Engineer: An exposed leucine on a helix, flanked by charged residues, marks this site. The target is a phosphoribulokinase/uridine kinase domain-containing protein from Bacillales.

Its sequence is: MIKRPRVLSVSGVSGGGKTTTIKHLIHRLDHAQALYFDDYEFENCPDICDWVEEGADYNAWVLSPLITDIQLLLKDQSLDYIVLDYPFAYLNDAVRNFIDLAFYIDTPLDIAMARRILRNEQKHAMHELQSDLKNYLARGRAAYLEMVKTVKTNSDVIIQGDLPTDLIVDRMIEELQKSAV

The starting minibinder has 72 residues: MRIFISIYGSNKEELKNFRKKWEEIKTIVVLPDQIKGGKIKGLSIVDSLEEAKKLVKKAIEEGFEVEVEIRE

Predicted structure:
Amino acid sequence: MIKRPRVLSVSGVSGGGKTTTIKHLIHRLDHAQALYFDDYEFENCPDICDWVEEGADYNAWVLSPLITDIQLLLKDQSLDYIVLDYPFAYLNDAVRNFIDLAFYIDTPLDIAMARRILRNEQKHAMHELQSDLKNYLARGRAAYLEMVKTVKTNSDVIIQGDLPTDLIVDRMIEELQKSAV
Amino acid sequence: MRIFISIYGSNKEELKNFRKKWEEIKTIVVLPDQIKGGKIKGLSIVDSLEEAKKLVKKAIEEGFEVEVEIRE
């Protein structure tokens, strides 16, 4: 029997609770490690809003540093899980074959946008918050809609994202147990 | 034989900078959820004592705390 960690992808819109969910998940799982997409610097990284407007080519992303780290963690036979904070589910051809199960945290977009704004309220002046909302309406909302249209529908398991974090994690663990055979 | 080298840095940026410096020698995975004594873990897995010695020496010279575990 060849033992390797199961690779889990967790996607969702910014402000949807993805990072908090992953941190709780890896604490509840034995022998799990998380990698976070936003911790990497990718060469020739597209601007998200430009990328969406140009047709959202998921294979335009060159994800080599993340892939290298996944491959290294796959060598650790003491791990049971690698959890990716990762926005593309199966849509990037270079990463898709590592992923064993793709979760999408389906937070209503109004809630996710409000959570994102409130998270930064203490650090921003009122005019900066107003500018954030204008930028969302002008360009950022299209990126949220692209996630819902394409990434959510490409994912294996859709988890209701406006639940308490513990319930979201309970449902993720239940789905892991169903797919363990 | 696999040799697990844990390098503990004060923050993610410190480990990322070390990783950039030595990228062509080995990969160091930054694991920000793995905390020991207020420090964040960077992990490398190598198959030879020669590679391990190079990485450990460089990490100590840069002032990192290092742990080594040999499996098998």
């Amino acid at each position: 029997m060849i033992k390797r960690p199961r690779v889990l992808s967790v996607s969702g819109v910014s402000g949807g609770g993805k990072t908090t969910t992953i941190k709780h998940l890896i604490h509840r799982l034995d022998h799990a490690q998380a990698l976070y997409f936003d911790d990497y610097e990718f060469e020739n990284c597209p601007d998200i809003c430009d990328w969406v407007e140009e047709g959202a080519d998921y294979n335009a992303w060159v994800l080599s540093p993340l892939i290298t780290d996944i491959q290294l963690l796959l060598k650790d036979q003491s791990l049971d899980y690698i959890v990716l904070d990762y926005p593309f589910a199966y849509l990037n051809d270079a990463v898709r074959n590592f992923i064993d199960l793709a979760f999408y945290i389906d937070t209503p977009l109004d809630i996710a946008m409000a959570r994102r704004i409130l998270r930064n309220e203490q650090k921003h002046a009122m005019h900066e918050l107003q500018s954030d909302l204008k930028n969302y309406l002008a360009r950022g909302r299209a990126a949220y809609l692209e996630m819902v249209k394409t990434v959510k529908t490409n994912s294996d398991v859709i988890i209701q994202g406006d639940l308490p974090t513990d319930l979201i994690v309970d449902r993720m663990i239940e789905e892991l147990q169903k797919s363990a055979v | 034989m696999r040799i697990f080298i844990s390098i503990y840095g004060s923050n993610k940026e410190e480990l990322k900078n070390f990783r950039k410096k030595w990228e062509e020698i080995k990969t160091i995975v930054v694991l920000p959820d793995q905390i020991k004594g207020g420090k964040i873990k960077g992990l490398s897995i190598v198959d030879s004592l020669e590679e391990a010695k190079k990485l450990v020496k460089k990490a100590i010279e840069e002032g990192f705390e290092v742990e080594v575990e040999i499996r098998e």

Analyst: That is target Leu72, touched by binder Thr27, Val29, Leu43 and Ile45. All structures and effects here come from comparing computed models, not from measurements.

Engineer: What happens on changing the binder's lysine 12 to alanine and leucine 43 to valine? The helical lysine pairs with target Asp39, and the strand leucine rests on target Leu72.

Analyst: Predicted affinity falls sharply, and no reliable binding arrangement emerges. Losing the salt bridge, shortening the leucine, or both could be responsible.

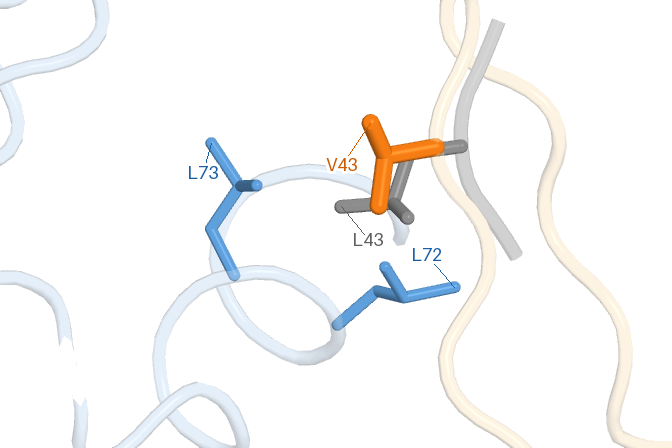
Leucine 43 to valine, overlaid on the earlier pose near target Leu72 and Leu73, with the old side chain gray, the new one orange and target residues blue. In every panel, a dashed line is a polar contact in that particular model; the text goes by what most predictions agree on, which may be fewer bonds.

Engineer: How about arginine 19 to leucine with valine 29 to alanine? The helical arginine pairs with target Asp69, while the loop valine nestles against target Asp69, Leu72 and Leu73.

Analyst: This mutant is predicted to weaken binding greatly. Its placement is uncertain, perhaps because a charge pair and nonpolar packing disappear together.

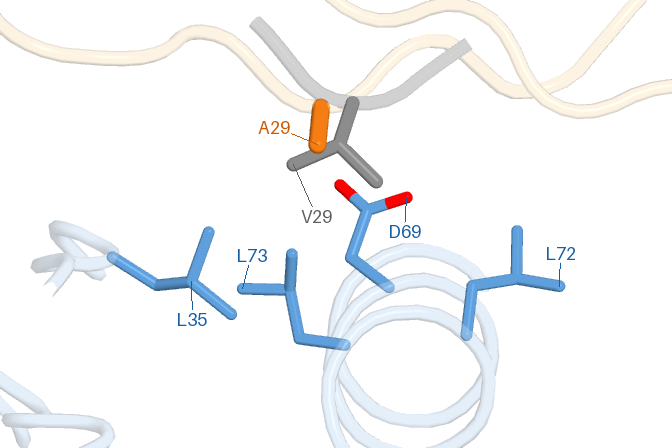
Valine 29 to alanine beside target Leu35, Asp69, Leu72 and Leu73.

Engineer: And isoleucine 28 to valine with glutamine 34 to serine? The loop isoleucine grazes target Asp69, and the strand glutamine lies against target Gln33 and hydrogen-bonds to it.

Analyst: The predicted effect is positive, so this becomes the working design. Binder Ser34 keeps the hydrogen bond, Val28 has no stable contact, and Lys26 now approaches target Lys75. These contacts don't explain the gain, and neither mutation can take sole credit.

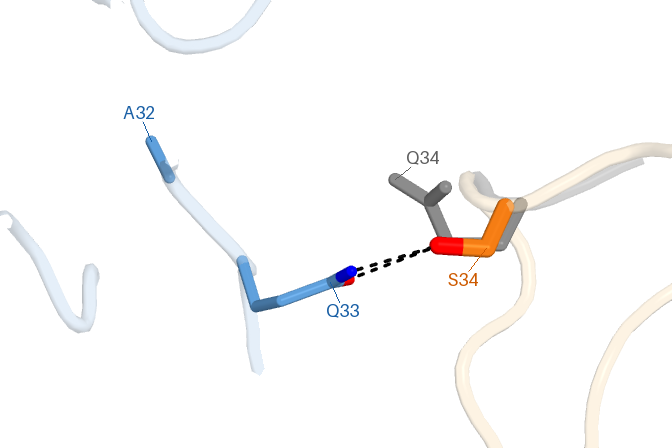
Glutamine 34 to serine beside target Ala32 and Gln33.

Engineer: What does leucine 43 to lysine do, where the binder meets target Leu72?

Analyst: It is predicted to be very harmful. The lysine still touches that leucine and adds a salt bridge to target Asp76, but binder Leu31 loses target Leu73. A new charge pair apparently cannot make up for poorer hydrophobic packing.

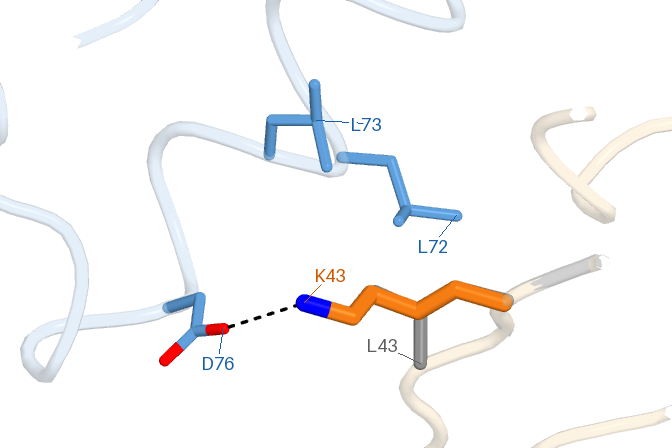
Leucine 43 to lysine near target Leu72, Leu73 and Asp76.

Engineer: Consider phenylalanine 4 to serine with aspartate 33 to asparagine. The strand phenylalanine leans on target Asp76. The loop aspartate pairs with target Lys23, touches target Ile26 and Tyr36, and hydrogen-bonds to that tyrosine.

Analyst: Together they are predicted to diminish binding severely. Binder Ser4 has no lasting contact, Asn33 retains only the hydrogen bond, and Arg71 loses its salt bridge to target Asp76. Removing either the ring or the charge could account for it.

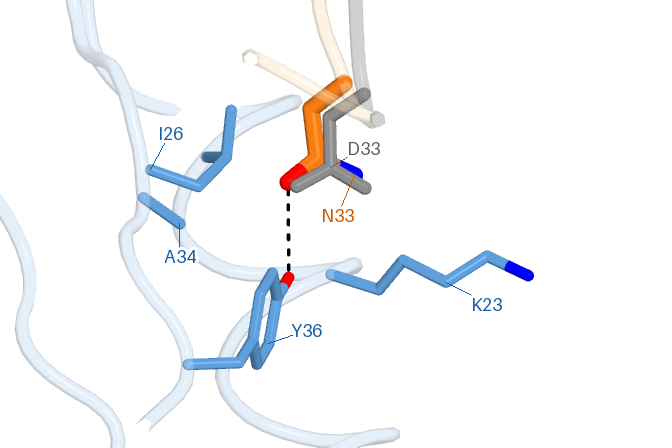
Aspartate 33 to asparagine among target Lys23, Ile26 and Tyr36.

Engineer: What about threonine 27 to arginine with isoleucine 45 to arginine? The loop threonine touches target Thr68, and the strand isoleucine lies across target Leu72, Lys75 and Asp76.

Analyst: The predicted effect is strongly negative, with no dependable placement. Two long, charged side chains may fit poorly around the target's exposed leucine.

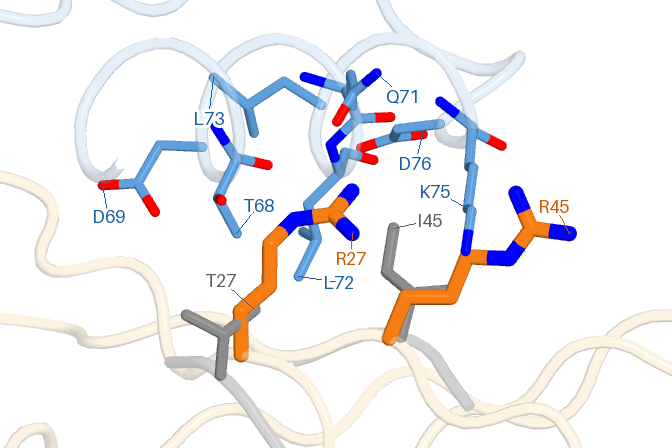
Threonine 27 and isoleucine 45 to arginine, overlaid on the earlier pose near target Thr68, Leu72, Lys75 and Asp76.

Engineer: Take leucine 31 to alanine with arginine 71 to glutamate. The loop leucine contacts target Gln33 and Leu73, and the strand arginine pairs with target Asp76.

Analyst: Predicted affinity falls steeply, and the binder's position becomes unclear. Alanine probably leaves a gap, and glutamate may repel the target aspartate, but their shares can't be separated.

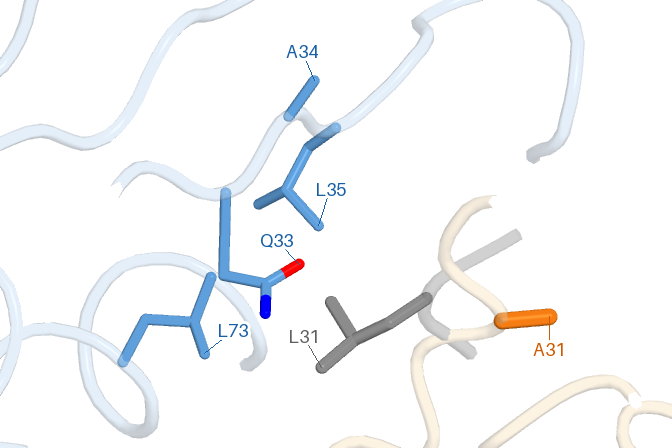
Leucine 31 to alanine, overlaid on the earlier pose near target Gln33, Leu35 and Leu73.

Engineer: And lysine 26 to alanine? This binder loop residue sits close to target Lys75.

Analyst: That mutation is predicted to boost binding, and it joins the working design. The alanine makes no steady contact, so relief of repulsion between positive charges is the likely reason. Elsewhere, binder Lys12 and Thr27 gain packing against target Asp39 and Leu72 respectively, while binder Lys20 loses its salt bridge to target Glu41.

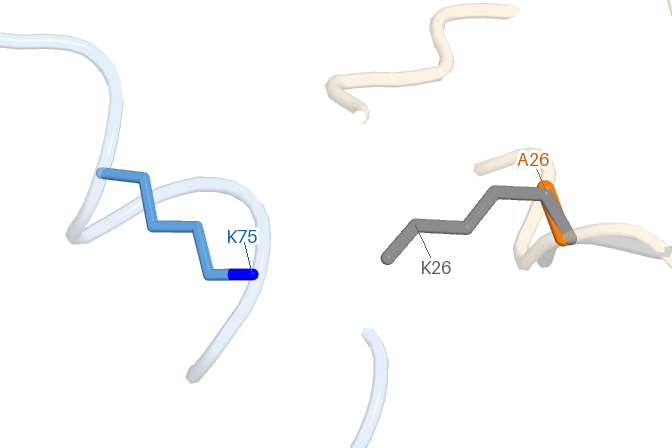
Lysine 26 to alanine beside target Lys75.

Engineer: How does leucine 31 to tryptophan fare, given that the leucine touches target Gln33 and Leu73?

Analyst: It is predicted to weaken binding substantially. The ring keeps both contacts and reaches target Leu79. However, binder Lys16 loses a salt bridge to target Asp39, binder Ser34 its hydrogen bond, and binder Leu43 its contact with target Leu72. The extra bulk seems to displace other parts of the interface.

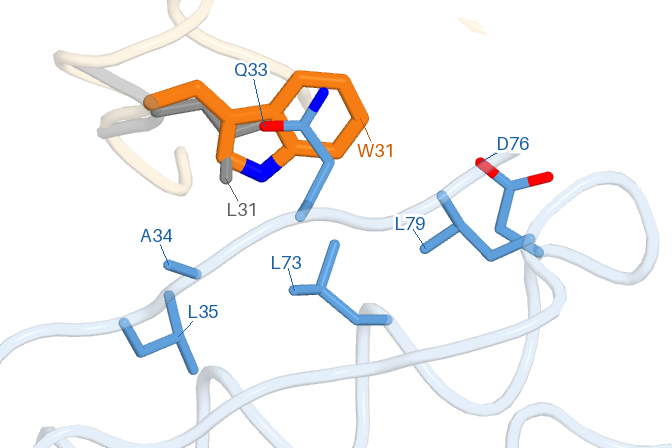
Leucine 31 to tryptophan among target Gln33, Leu73 and Leu79.

Engineer: What of arginine 2 to valine? From the binder's first strand, the arginine lies against target Lys75 and hydrogen-bonds to its backbone.

Analyst: The swap is predicted to be harmless, but brings no clear gain and isn't kept. Valine has no persistent contact, suggesting that the arginine's interactions contribute little.

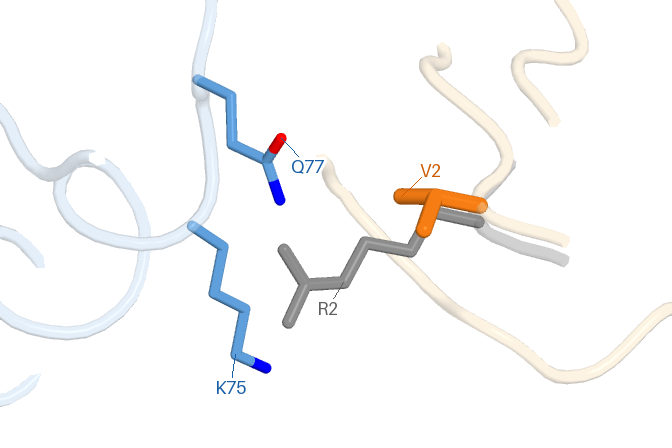
Arginine 2 to valine near target Lys75 and Gln77.

Engineer: And arginine 71 to histidine? The arginine pairs with target Asp76 and hydrogen-bonds to target Ser78.

Analyst: Predicted affinity is about unchanged, and the working design keeps arginine. Histidine holds neither contact, so these polar interactions look dispensable, perhaps because water competes for them.

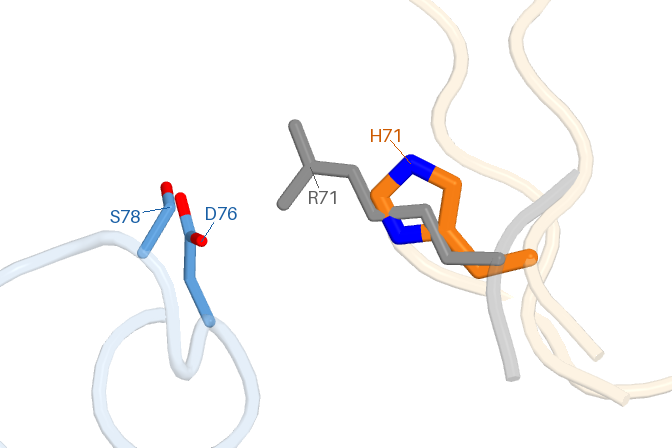
Arginine 71 to histidine near target Asp76 and Ser78.

Engineer: What follows from serine 34 to asparagine, where the serine hydrogen-bonds to target Gln33?

Analyst: The predicted effect is neutral, so serine stays. Asparagine makes that bond too, as glutamine does in the starting design, so the position seems to accept several polar side chains.

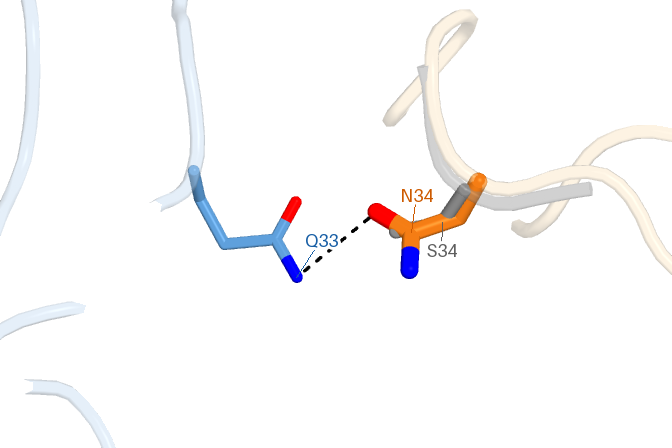
Serine 34 to asparagine beside target Gln33.

Engineer: Suppose leucine 43 to valine comes with serine 44 to tyrosine. The leucine presses on target Leu72, which its strand neighbor only brushes.

Analyst: This pair is predicted to be highly harmful, leaving no trustworthy model of the complex. Valine may be too short or tyrosine too bulky. Every mutant replacing binder Leu43 fares badly, although valine is never tested alone.

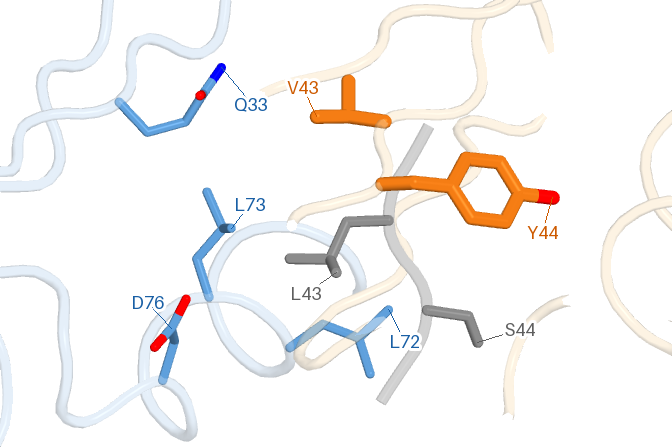
Leucine 43 to valine and serine 44 to tyrosine near target Leu72, Leu73 and Asp76.

Engineer: How about valine 29 to tyrosine with leucine 31 to arginine? Both old residues touch target Leu73. The valine also meets target Asp69 and Leu72, and the leucine meets target Gln33.

Analyst: Binding is predicted to diminish greatly, and the mutant cannot be placed with confidence. Added bulk and charge plausibly spoil the loop's fit against the target leucines.

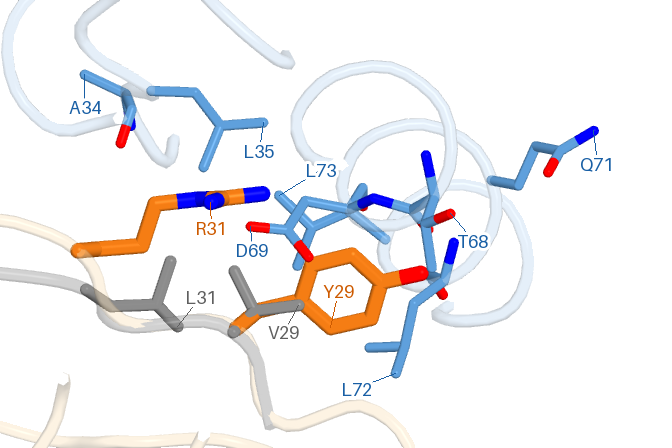
Valine 29 to tyrosine and leucine 31 to arginine, overlaid on the earlier pose near target Asp69, Leu72 and Leu73.

Engineer: And lysine 12 to leucine with aspartate 33 to asparagine? The lysine touches and pairs with target Asp39, while the aspartate engages target Lys23, Ile26 and Tyr36.

Analyst: Predicted affinity falls. Binder Leu12 only skims target Asp39, and binder Asn33 keeps just its packing and hydrogen bond with target Tyr36. Two salt bridges vanish, and either loss may matter.

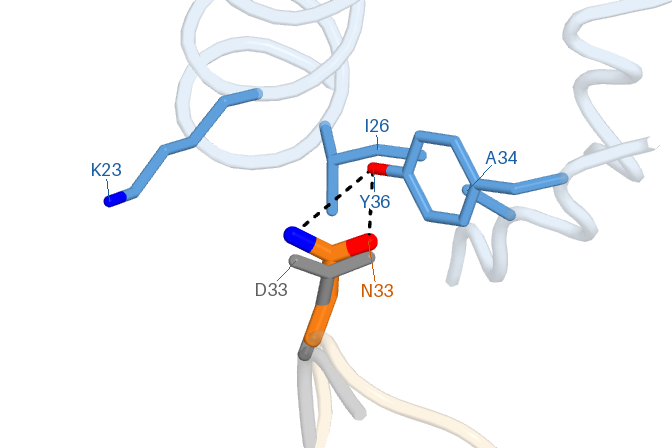
Aspartate 33 to asparagine beside target Lys23, Ile26 and Tyr36.

Engineer: Which design comes out best overall?

Analyst: The one combining lysine 26 to alanine, isoleucine 28 to valine and glutamine 34 to serine. Its predicted binding is far stronger than the starting design's, and its interface is modelled with confidence.

Its sequence is: MRIFISIYGSNKEELKNFRKKWEEIATVVVLPDSIKGGKIKGLSIVDSLEEAKKLVKKAIEEGFEVEVEIRE

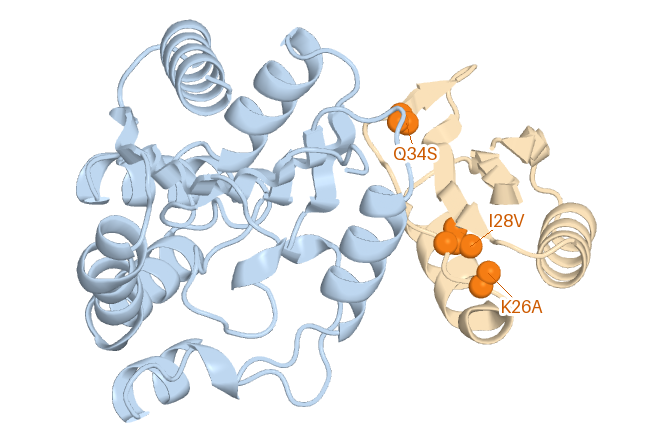
The final complex, with the target pale blue, the binder pale orange and side chains that differ from the start as orange spheres.

Engineer: So what does this target want from a binder?

Analyst: The predictions favor moderately sized aliphatic side chains over target Leu72 and Leu73, supplied by binder Val29, Leu31, Leu43 and Ile45. Single mutations support this at positions 31 and 43, while the evidence for 29 and 45 comes from pairs.

Around that patch, they favor complementary charges: binder Asp33 facing target Lys23, binder Lys12 and Lys16 facing target Asp39, and binder Arg19 facing target Asp69, though none is tested alone. Binder position 34 suits a small hydrogen-bonding residue, and positions 2 and 71 appear more forgiving.

On the binder, the predictions favor avoiding a positive charge at 26, a bulky ring at 31, and a lysine at 43, even when the ring or the lysine adds a contact.